Designing an antibody Fv against ThiS

This site on the thiamine biosynthesis protein ThiS, from Succinivibrionaceae, poses a mixed chemical problem. Nonpolar side chains lie among charged groups and exposed backbone, and a binder has to offer each a substitute for the water it displaces. All structures and outcomes here come from computation, with none measured in an experiment.

Target sequence: MKIFFNGEELEVDNGLSLAQFIKDRGLTPDGTACAVDENIIPKATWSDFKLEENMHLDVFTLVAGG

Starting Fv: VH: QVQLVESGGGVVRPGRSLRLSCAASGFNFSKSIMNWVRQAPGKGLEWVAYILGNLNESYYRDSVKGRFTISRDDSKNTLYLQMNSLRTEDTAVYYCARVYYEKGGGEVTIEGMDVWGLGTTVTVSS VL: DIVMTQSPLSLSVTPGEPASISCRSSQSSFESDGDLEIDWYLQKPGHSPQLLIYLISNRASGVPDRFSGSGSGTEYTLKISRVEAEDVGVYYCMQDLYNPPTFGQGTKLEIK

The two are predicted to dock like this:
């Protein structure tokens, strides 16, 4: 299936979890935040969150507020 | 100013239903993660449920799964908790709370539950 | 569920003296990460909870710098360098790295 990762089209396996996607991209959960269709997805839900066709996934660096 | 106001609490008998509301103002409600947290009389805090923004994905503590439904109406900036088959152990003050985030330049700040309402009291007794 | 155990459950402190509250988890994060995402909340008498510390060590907006958080693995600590009368209330730690989010039992801080 197709998703958009930071604006770039990407093919992923059907039913891929967000947790597995982050792992496959070599990213560590520490210091990382994810949004799907502009909504932050809590790390606690990444393993249960299934990617779907045409989702817009953005990955951010998690920083302390000012 | 950012504000959350709960309503809909009351005194009911076991097995009955109540619907709680949480009216939000002063922030972009549609992009927030919203929580219900409860506190039984003289007891500590207990997380109940949260709901993600536009994805309508919701998560529940085991003791309320199948009985409680969290929902949101972003056009009314309102969070709901439908509580069915109420039990005496559901007696508590129920708070709504937001998880807020700010993003910019490939970075995001996510604080915990930074704004809470004043709570609404649910009493389930015979 | 991850159980968060606070110690002590009650604390009496002379104004101006330090206080320390610990929070222990029943398990750590995954393997190499090791750390949970720990928030600390204060519930003053008659009030809703308020966020003090998020992600172990970051102060929420408006929180005085006499509050600090630390920890790793299964052990996390909130410290108050000099307790003031306005610090009275019940302190809760919470983890939200794994569902369900879970709170500690609370630590009641009183002025001696």
């Amino acid at each position: 299936m197709k998703i958009f990762f930071n604006g770039e089209e990407l093919e992923v396996d059907n039913g891929l979890s967000l947790a597995q996607f982050i792992k496959d991209r070599g990213l560590t959960p520490d210091g990382t935040a994810c949004a799907v269709d502009e909504n932050i997805i809590p790390k606690a839900t990444w393993s249960d969150f299934k990617l779907e066709e045409n989702m817009h996934l953005d990955v951010f660096t998690l920083v302390a507020g000012g | 100013q950012v504000q959350l106001v709960e309503s809909g609490g009351g005194v009911v008998r076991p097995g009955r239903s109540l619907r709680l509301s949480c009216a939000a103002s002063g922030f972009n409600f549609s992009k927030s993660i919203m929580n219900w947290v409860r506190q039984a009389p003289g007891k500590g805090l207990e997380w109940v449920a949260y709901i993600l923004g536009n994805l309508n994905e919701s998560y529940y503590r085991d003791s309320v799964k199948g009985r409680f439904t969290i929902s949101r109406d972003d056009s009314k900036n309102t969070l709901y908790l439908q509580m069915n088959s109420l039990r005496t152990e559901d007696t508590a003050v129920y708070y709504c709370a937001r998880v807020y985030y700010e993003k910019g330049g490939g970075e995001v700040t996510i604080e915990g539950m930074d704004v809470w309402g004043l709570g609404t009291t649910v009493t389930v007794s015979s | 569920d991850i159980v968060m155990t606070q110690s002590p459950l009650s604390l009496s402190v002379t104004p101006g003296e330090p206080a320390s509250i610990s929070c222990r988890s029943s398990q750590s994060s995954f393997e190499s990460d090791g750390d949970l995402e720990i928030d600390w909340y204060l519930q003053k008498p008659g009030h809703s909870p308020q966020l003090l510390i998020y992600l172990i060590s970051n102060r929420a907006s408006g929180v005085p710098d006499r509050f600090s958080g630390s920890g790793s693995g299964t052990e996390y600590t909130l410290k108050i360098s000099r307790v003031e009368a306005e610090d009275v209330g019940v302190y809760y730690c919470m983890q939200d790295l794994y569902n369900p989010p879970t709170f500690g039992q609370g630590t009641k801080l009183e002025i001696k």

Binder residues carry H: for the heavy chain or L: for the light chain, and target residues have no prefix. Numbering is sequential along each chain and follows no antibody scheme.

At the start, CDR-H2 covers the region around P42 and T45, while CDR-H3 rests on I40, F60 and L62 and pairs with the backbone of T61 and V63. The light chain meets K43, A44 and the target's C-terminal tail. Each trial is made on, and compared with, the best design so far, called the working design.

Trial 1, H:Y101M + L:D33L, leaves predicted binding essentially unchanged. Methionine lies against I40 as tyrosine does. L:L33 only grazes P29, D30, K43 and W46, where the aspartate has no stable contact, and L:L55 loses its contact with L62. Neither mutation is kept.

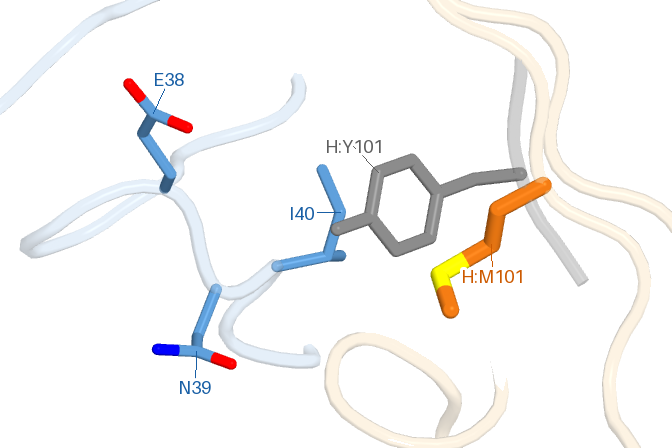
H:Y101M near E38, N39 and I40, with the old side chain gray, the new one orange and target residues blue. In every panel, a dashed line is a polar contact in that particular model; the description keeps to bonds found in a majority of the models.

Trial 2, H:G106N + L:N99L, improves predicted binding and becomes the working design. H:106 keeps its backbone hydrogen bond with T61, while leucine at L:99 extends the contact with A44 to T45. Covering these two methyl-bearing residues with a nonpolar side chain may explain the gain, although neither mutation is tested alone.

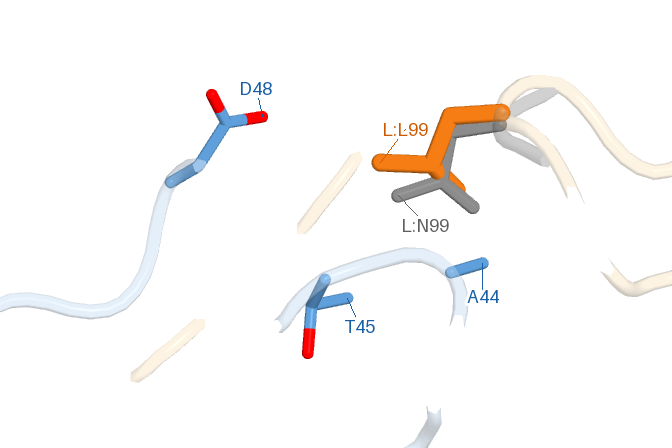
L:N99L beside A44, T45 and D48.

Trial 3, H:L55V + L:L97P, is predicted to bind far worse. In the working design, H:L55 touches V36, N39 and F49, and L:L97 lies along K43. The mutant cannot be placed reliably, so its contacts are unknown. Valine's shorter reach or proline's constraint on CDR-L3 could be responsible.

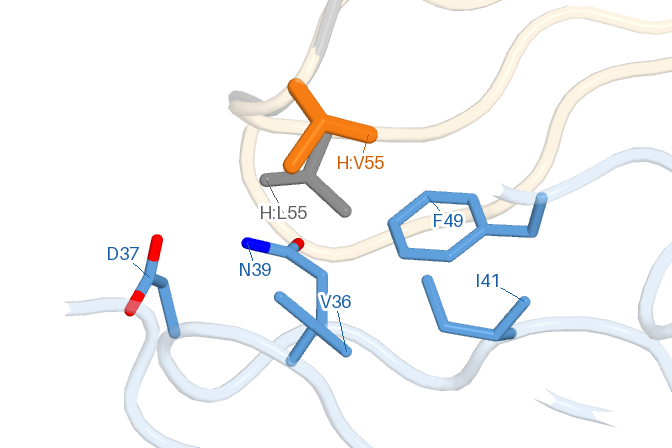
H:L55V with V36, D37, N39, I41 and F49.

Trial 4, H:N54S + H:V108H, comes out far behind in the prediction. H:N54 only brushes N39, but H:V108 sits on F60 and L62 and makes backbone hydrogen bonds with T61 and V63. No trustworthy model of the mutant complex emerges. A larger, more polar histidine plausibly fits this spot poorly, though the serine may contribute.

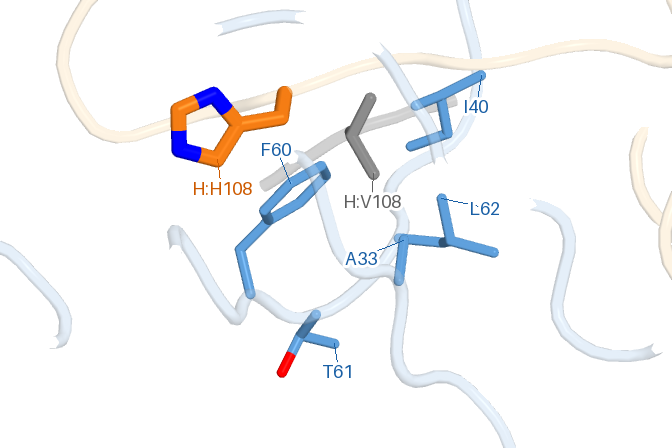
H:V108H among A33, I40, F60, T61 and L62.

With L:D96S + L:L97D in trial 5, predicted affinity is higher, and both mutations are carried forward. L:97 trades packing against K43 for a salt bridge with it, while L:96 remains marginal to A44. Moving the negative charge one position along appears to suit the lysine, even though H:Y101 loses a hydrogen bond to the E38 backbone.

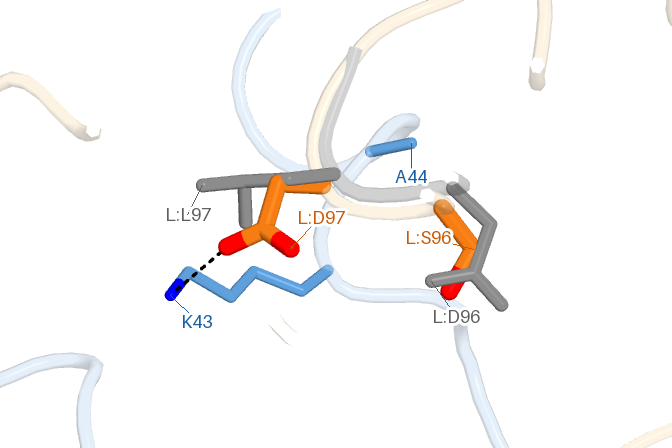
L:D96S + L:L97D next to K43 and A44.

Trial 6 makes H:Y50D + L:E31L, and predicted binding is greatly reduced. The tyrosine covers P42 and T45, whereas aspartate finds no lasting partner. L:31 touches P29 either way. H:V108 shifts from L62 toward A33 and I40, and L:S32 gains a hydrogen bond to K43. Losing the aromatic ring is the likelier cause, but it is not isolated.

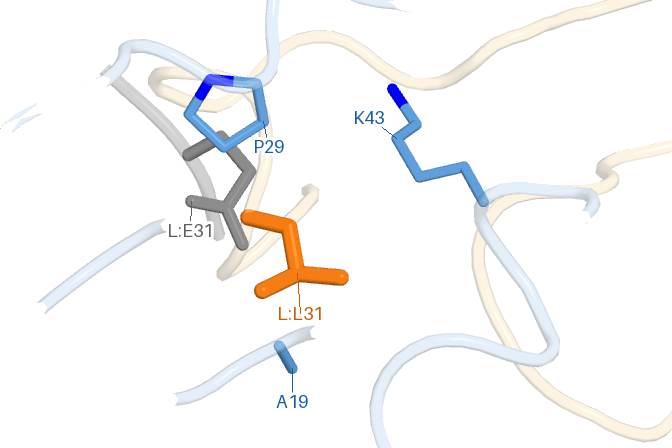
L:E31L with A19, P29 and K43.

Trial 7, H:L55V + H:E107S, has lower predicted affinity. Leucine reaches N39 and F49, while valine merely skims V36, N39 and I41. Serine keeps V63 and adds T61, but H:V108 loses L62 and L:E31 loses P29. Both trials containing H:L55V fall behind, which suggests that leucine's length matters.

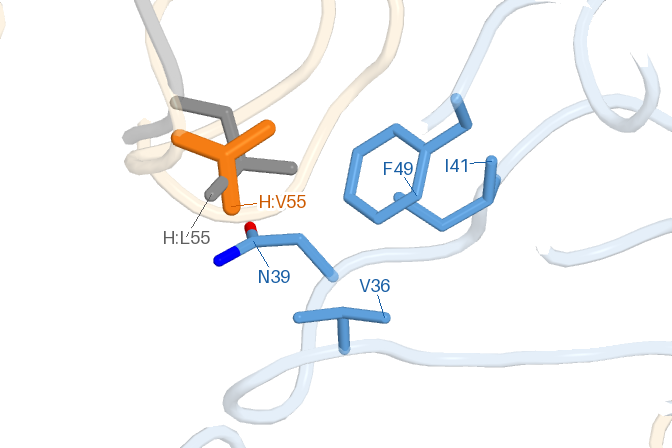
H:L55V near V36, N39, I41 and F49.

In trial 8, H:Y101V + H:E107M is inferior by the score. H:101 still rests on I40 and H:107 on V63, so the contacts do not explain the decline.

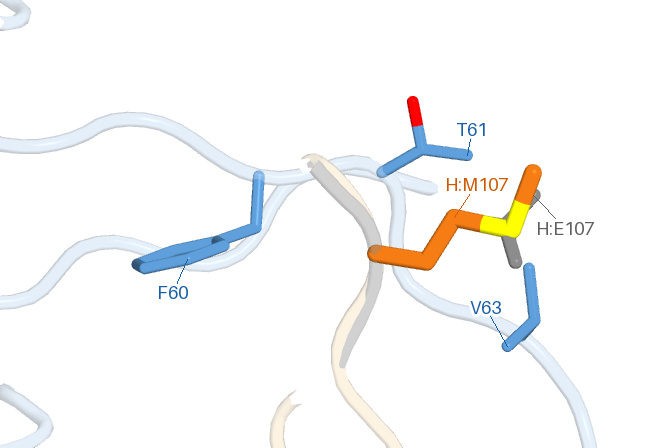
H:E107M beside F60, T61 and V63.

Trial 9, H:Y50L + L:N58L, is predicted to bind worse. Leucine at H:50 keeps T45 but gives up P42, and L:58 stays on A64. New packing of H:L52 on F49, H:Y59 on D48 and L:E37 on K43 does not compensate. Aromatic rings often stack well on proline, and both replacements of H:Y50 lose that contact, a possible common cause.

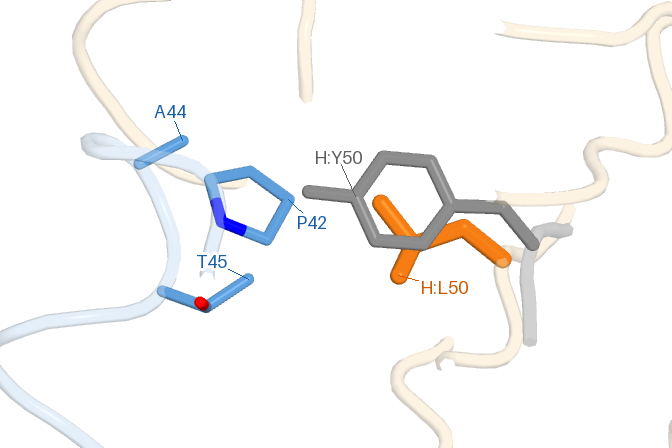
H:Y50L with P42, A44 and T45.

For H:E107Y + L:L99I in trial 10, predicted affinity is lower. Tyrosine adds T61 to the V63 contact, isoleucine adds T45 to the A44 contact, and H:K31 gains a salt bridge with E38. Only the contact of L:E31 with P29 disappears, leaving the result without a clear structural explanation.

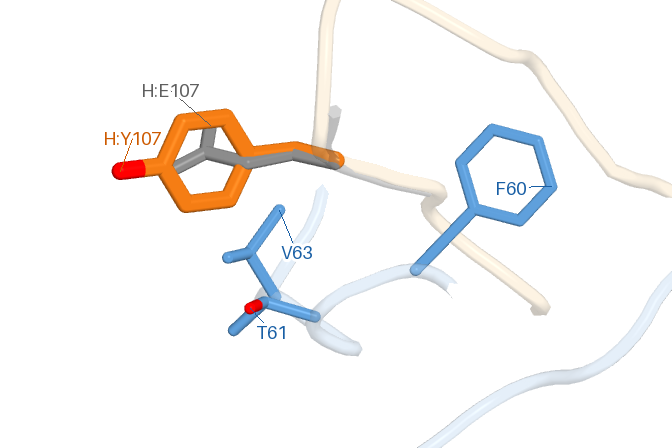
H:E107Y beside F60, T61 and V63.

Trial 11, H:K103F, comes out ahead in the prediction and joins the working design. The lysine, which forms a salt bridge with E38 in the starting design, by now only leans on F60. Phenylalanine contacts A35, E38, I40 and F60, and H:V108 also gains I40. The improvement belongs to this single mutation, probably because the ring fills a largely nonpolar patch without burying a charge.

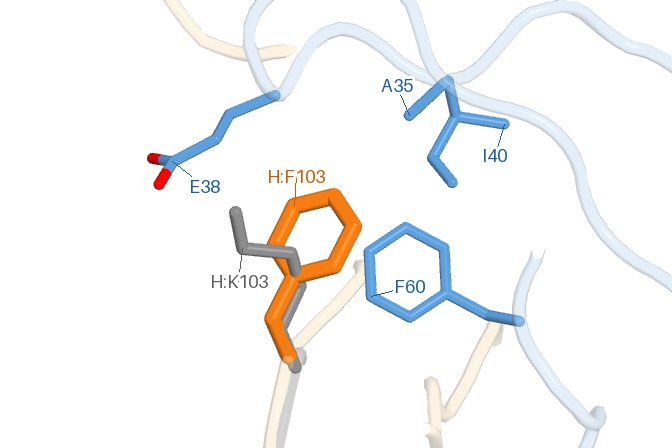
H:K103F among A35, E38, I40 and F60.

Trial 12, H:I33V + L:Y54P, reduces predicted binding. Isoleucine touches I40 and P42, but valine, one carbon smaller, holds neither. Proline loses the tyrosine's hydrogen bond to the G65 backbone and scarcely reaches A64. Along the tail, H:T109 stops packing against G65, while H:I110, H:E111 and L:L55 gain contacts. Either mutation could account for the loss.

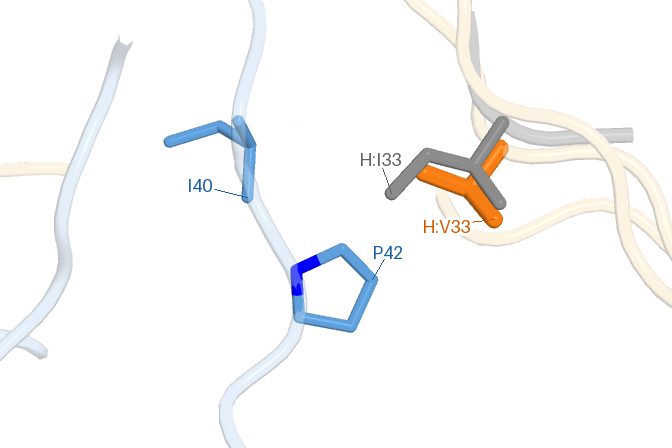
H:I33V next to I40 and P42.

Trial 13, H:L52Y, is predicted to bind worse. Leucine touches only P42, whereas tyrosine also meets I41, T45 and F49. The wider contact does not explain the outcome, though crowding or burial of the hydroxyl might.

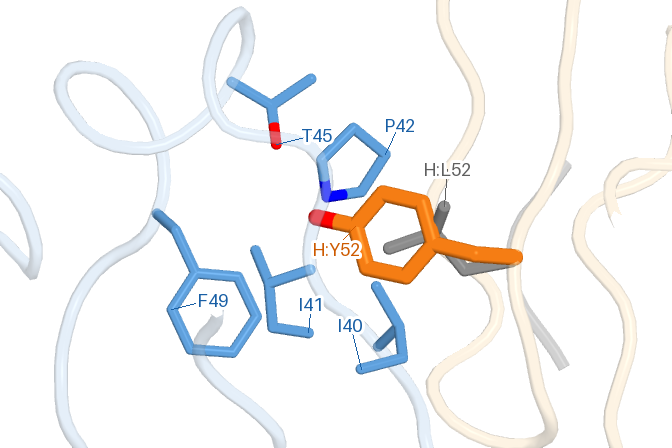
H:L52Y with I40, I41, P42, T45 and F49.

After L:E31N in trial 14, predicted binding is about the same, and the working design keeps glutamate. Both side chains lie against P29, so the charge seems to matter little here.

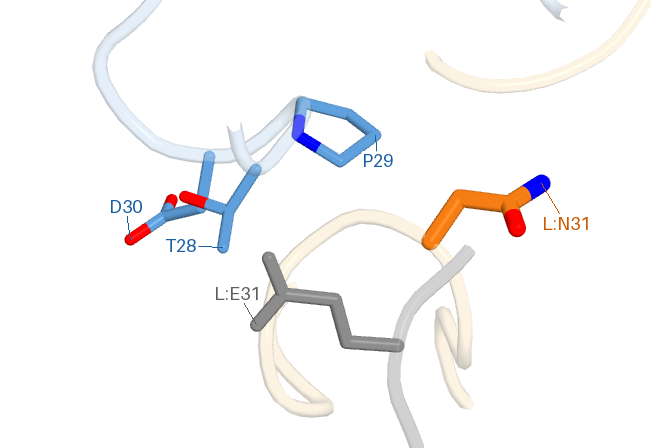
L:E31N near T28, P29 and D30.

Trial 15, H:G53T + H:Y101R, gives much lower predicted affinity. Threonine turns glycine's faint contact with N39 into packing and a hydrogen bond, and arginine keeps I40. However, H:L55 loses V36 and N39, and H:V108 loses I40. A side chain at H:53 may distort CDR-H2, or a charge may sit badly against I40, and the trial cannot separate the two.

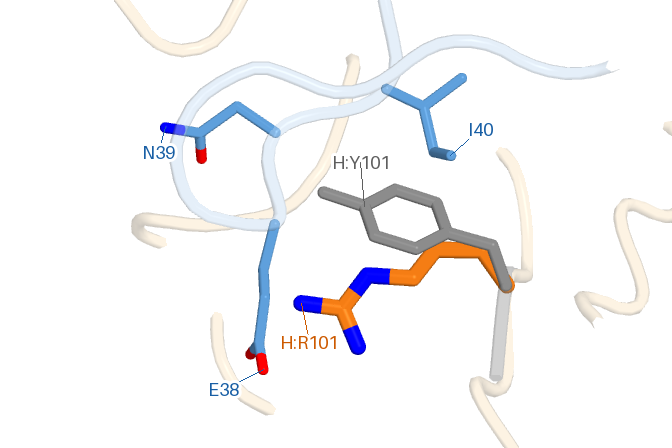
H:Y101R near E38, N39 and I40.

Trial 16, H:N106D, comes out about level in the prediction and is not adopted. Glycine, asparagine and aspartate all make the same backbone hydrogen bond with T61, which suggests that this position works mainly through its main chain.

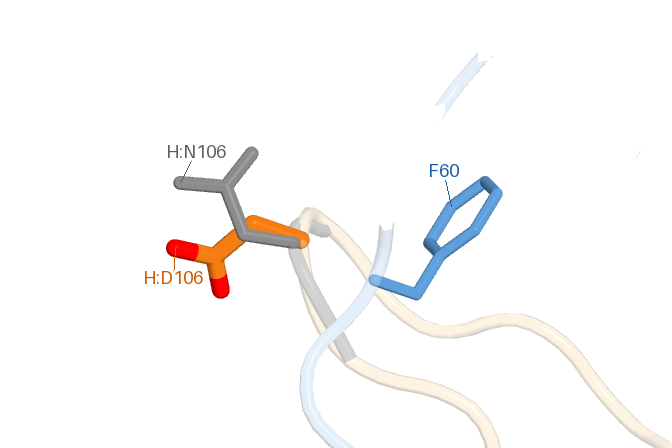
H:N106D beside F60.

The best design overall is the working design from trial 11, carrying H:K103F + H:G106N + L:D96S + L:L97D + L:N99L. It is predicted to bind far better than the start, with moderate confidence in the modelled interface.

Final Fv: VH: QVQLVESGGGVVRPGRSLRLSCAASGFNFSKSIMNWVRQAPGKGLEWVAYILGNLNESYYRDSVKGRFTISRDDSKNTLYLQMNSLRTEDTAVYYCARVYYEFGGNEVTIEGMDVWGLGTTVTVSS VL: DIVMTQSPLSLSVTPGEPASISCRSSQSSFESDGDLEIDWYLQKPGHSPQLLIYLISNRASGVPDRFSGSGSGTEYTLKISRVEAEDVGVYYCMQSDYLPPTFGQGTKLEIK

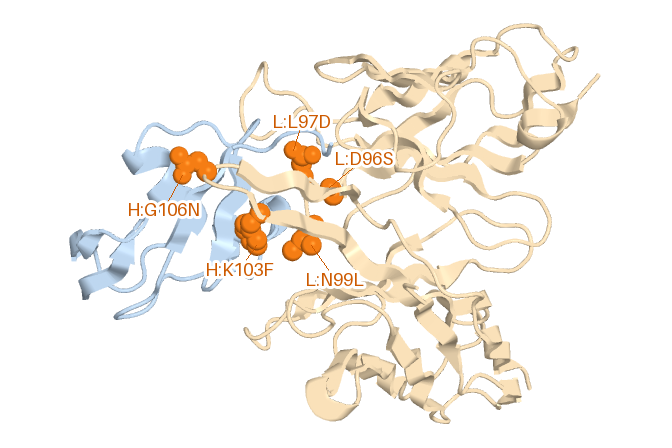
The whole final complex, with the target pale blue, the binder pale orange and side chains that differ from the start as orange spheres.

The predictions favor a binder that pairs with the backbone of T61 and V63 through CDR-H3 and covers I40, F60 and L62 with nonpolar side chains: an aromatic ring at H:103, a compact valine at H:108 and isoleucine at H:110. Around P42 and F49 they favor keeping H:I33, H:Y50, H:L52 and H:L55. On the light chain they favor an acid at L:97, joining L:E37 on K43, along with leucine at L:99 over A44 and T45 and tyrosine at L:54 for the G65 backbone. Of these preferences, only those at H:103 and H:52 rest on single mutations.

The changes to avoid, on the same predicted evidence, are shortening H:I33 or H:L55, removing the ring of H:Y50, enlarging H:L52, H:G53 or H:V108, and placing proline at L:54 or L:97. H:E107 is also best retained, since every pair that replaces it falls behind, whereas L:31 and H:106 tolerate similar polar residues. Added contacts alone do not ensure a gain, and the predictions appear to favor side chains whose size and polarity match the patch they face.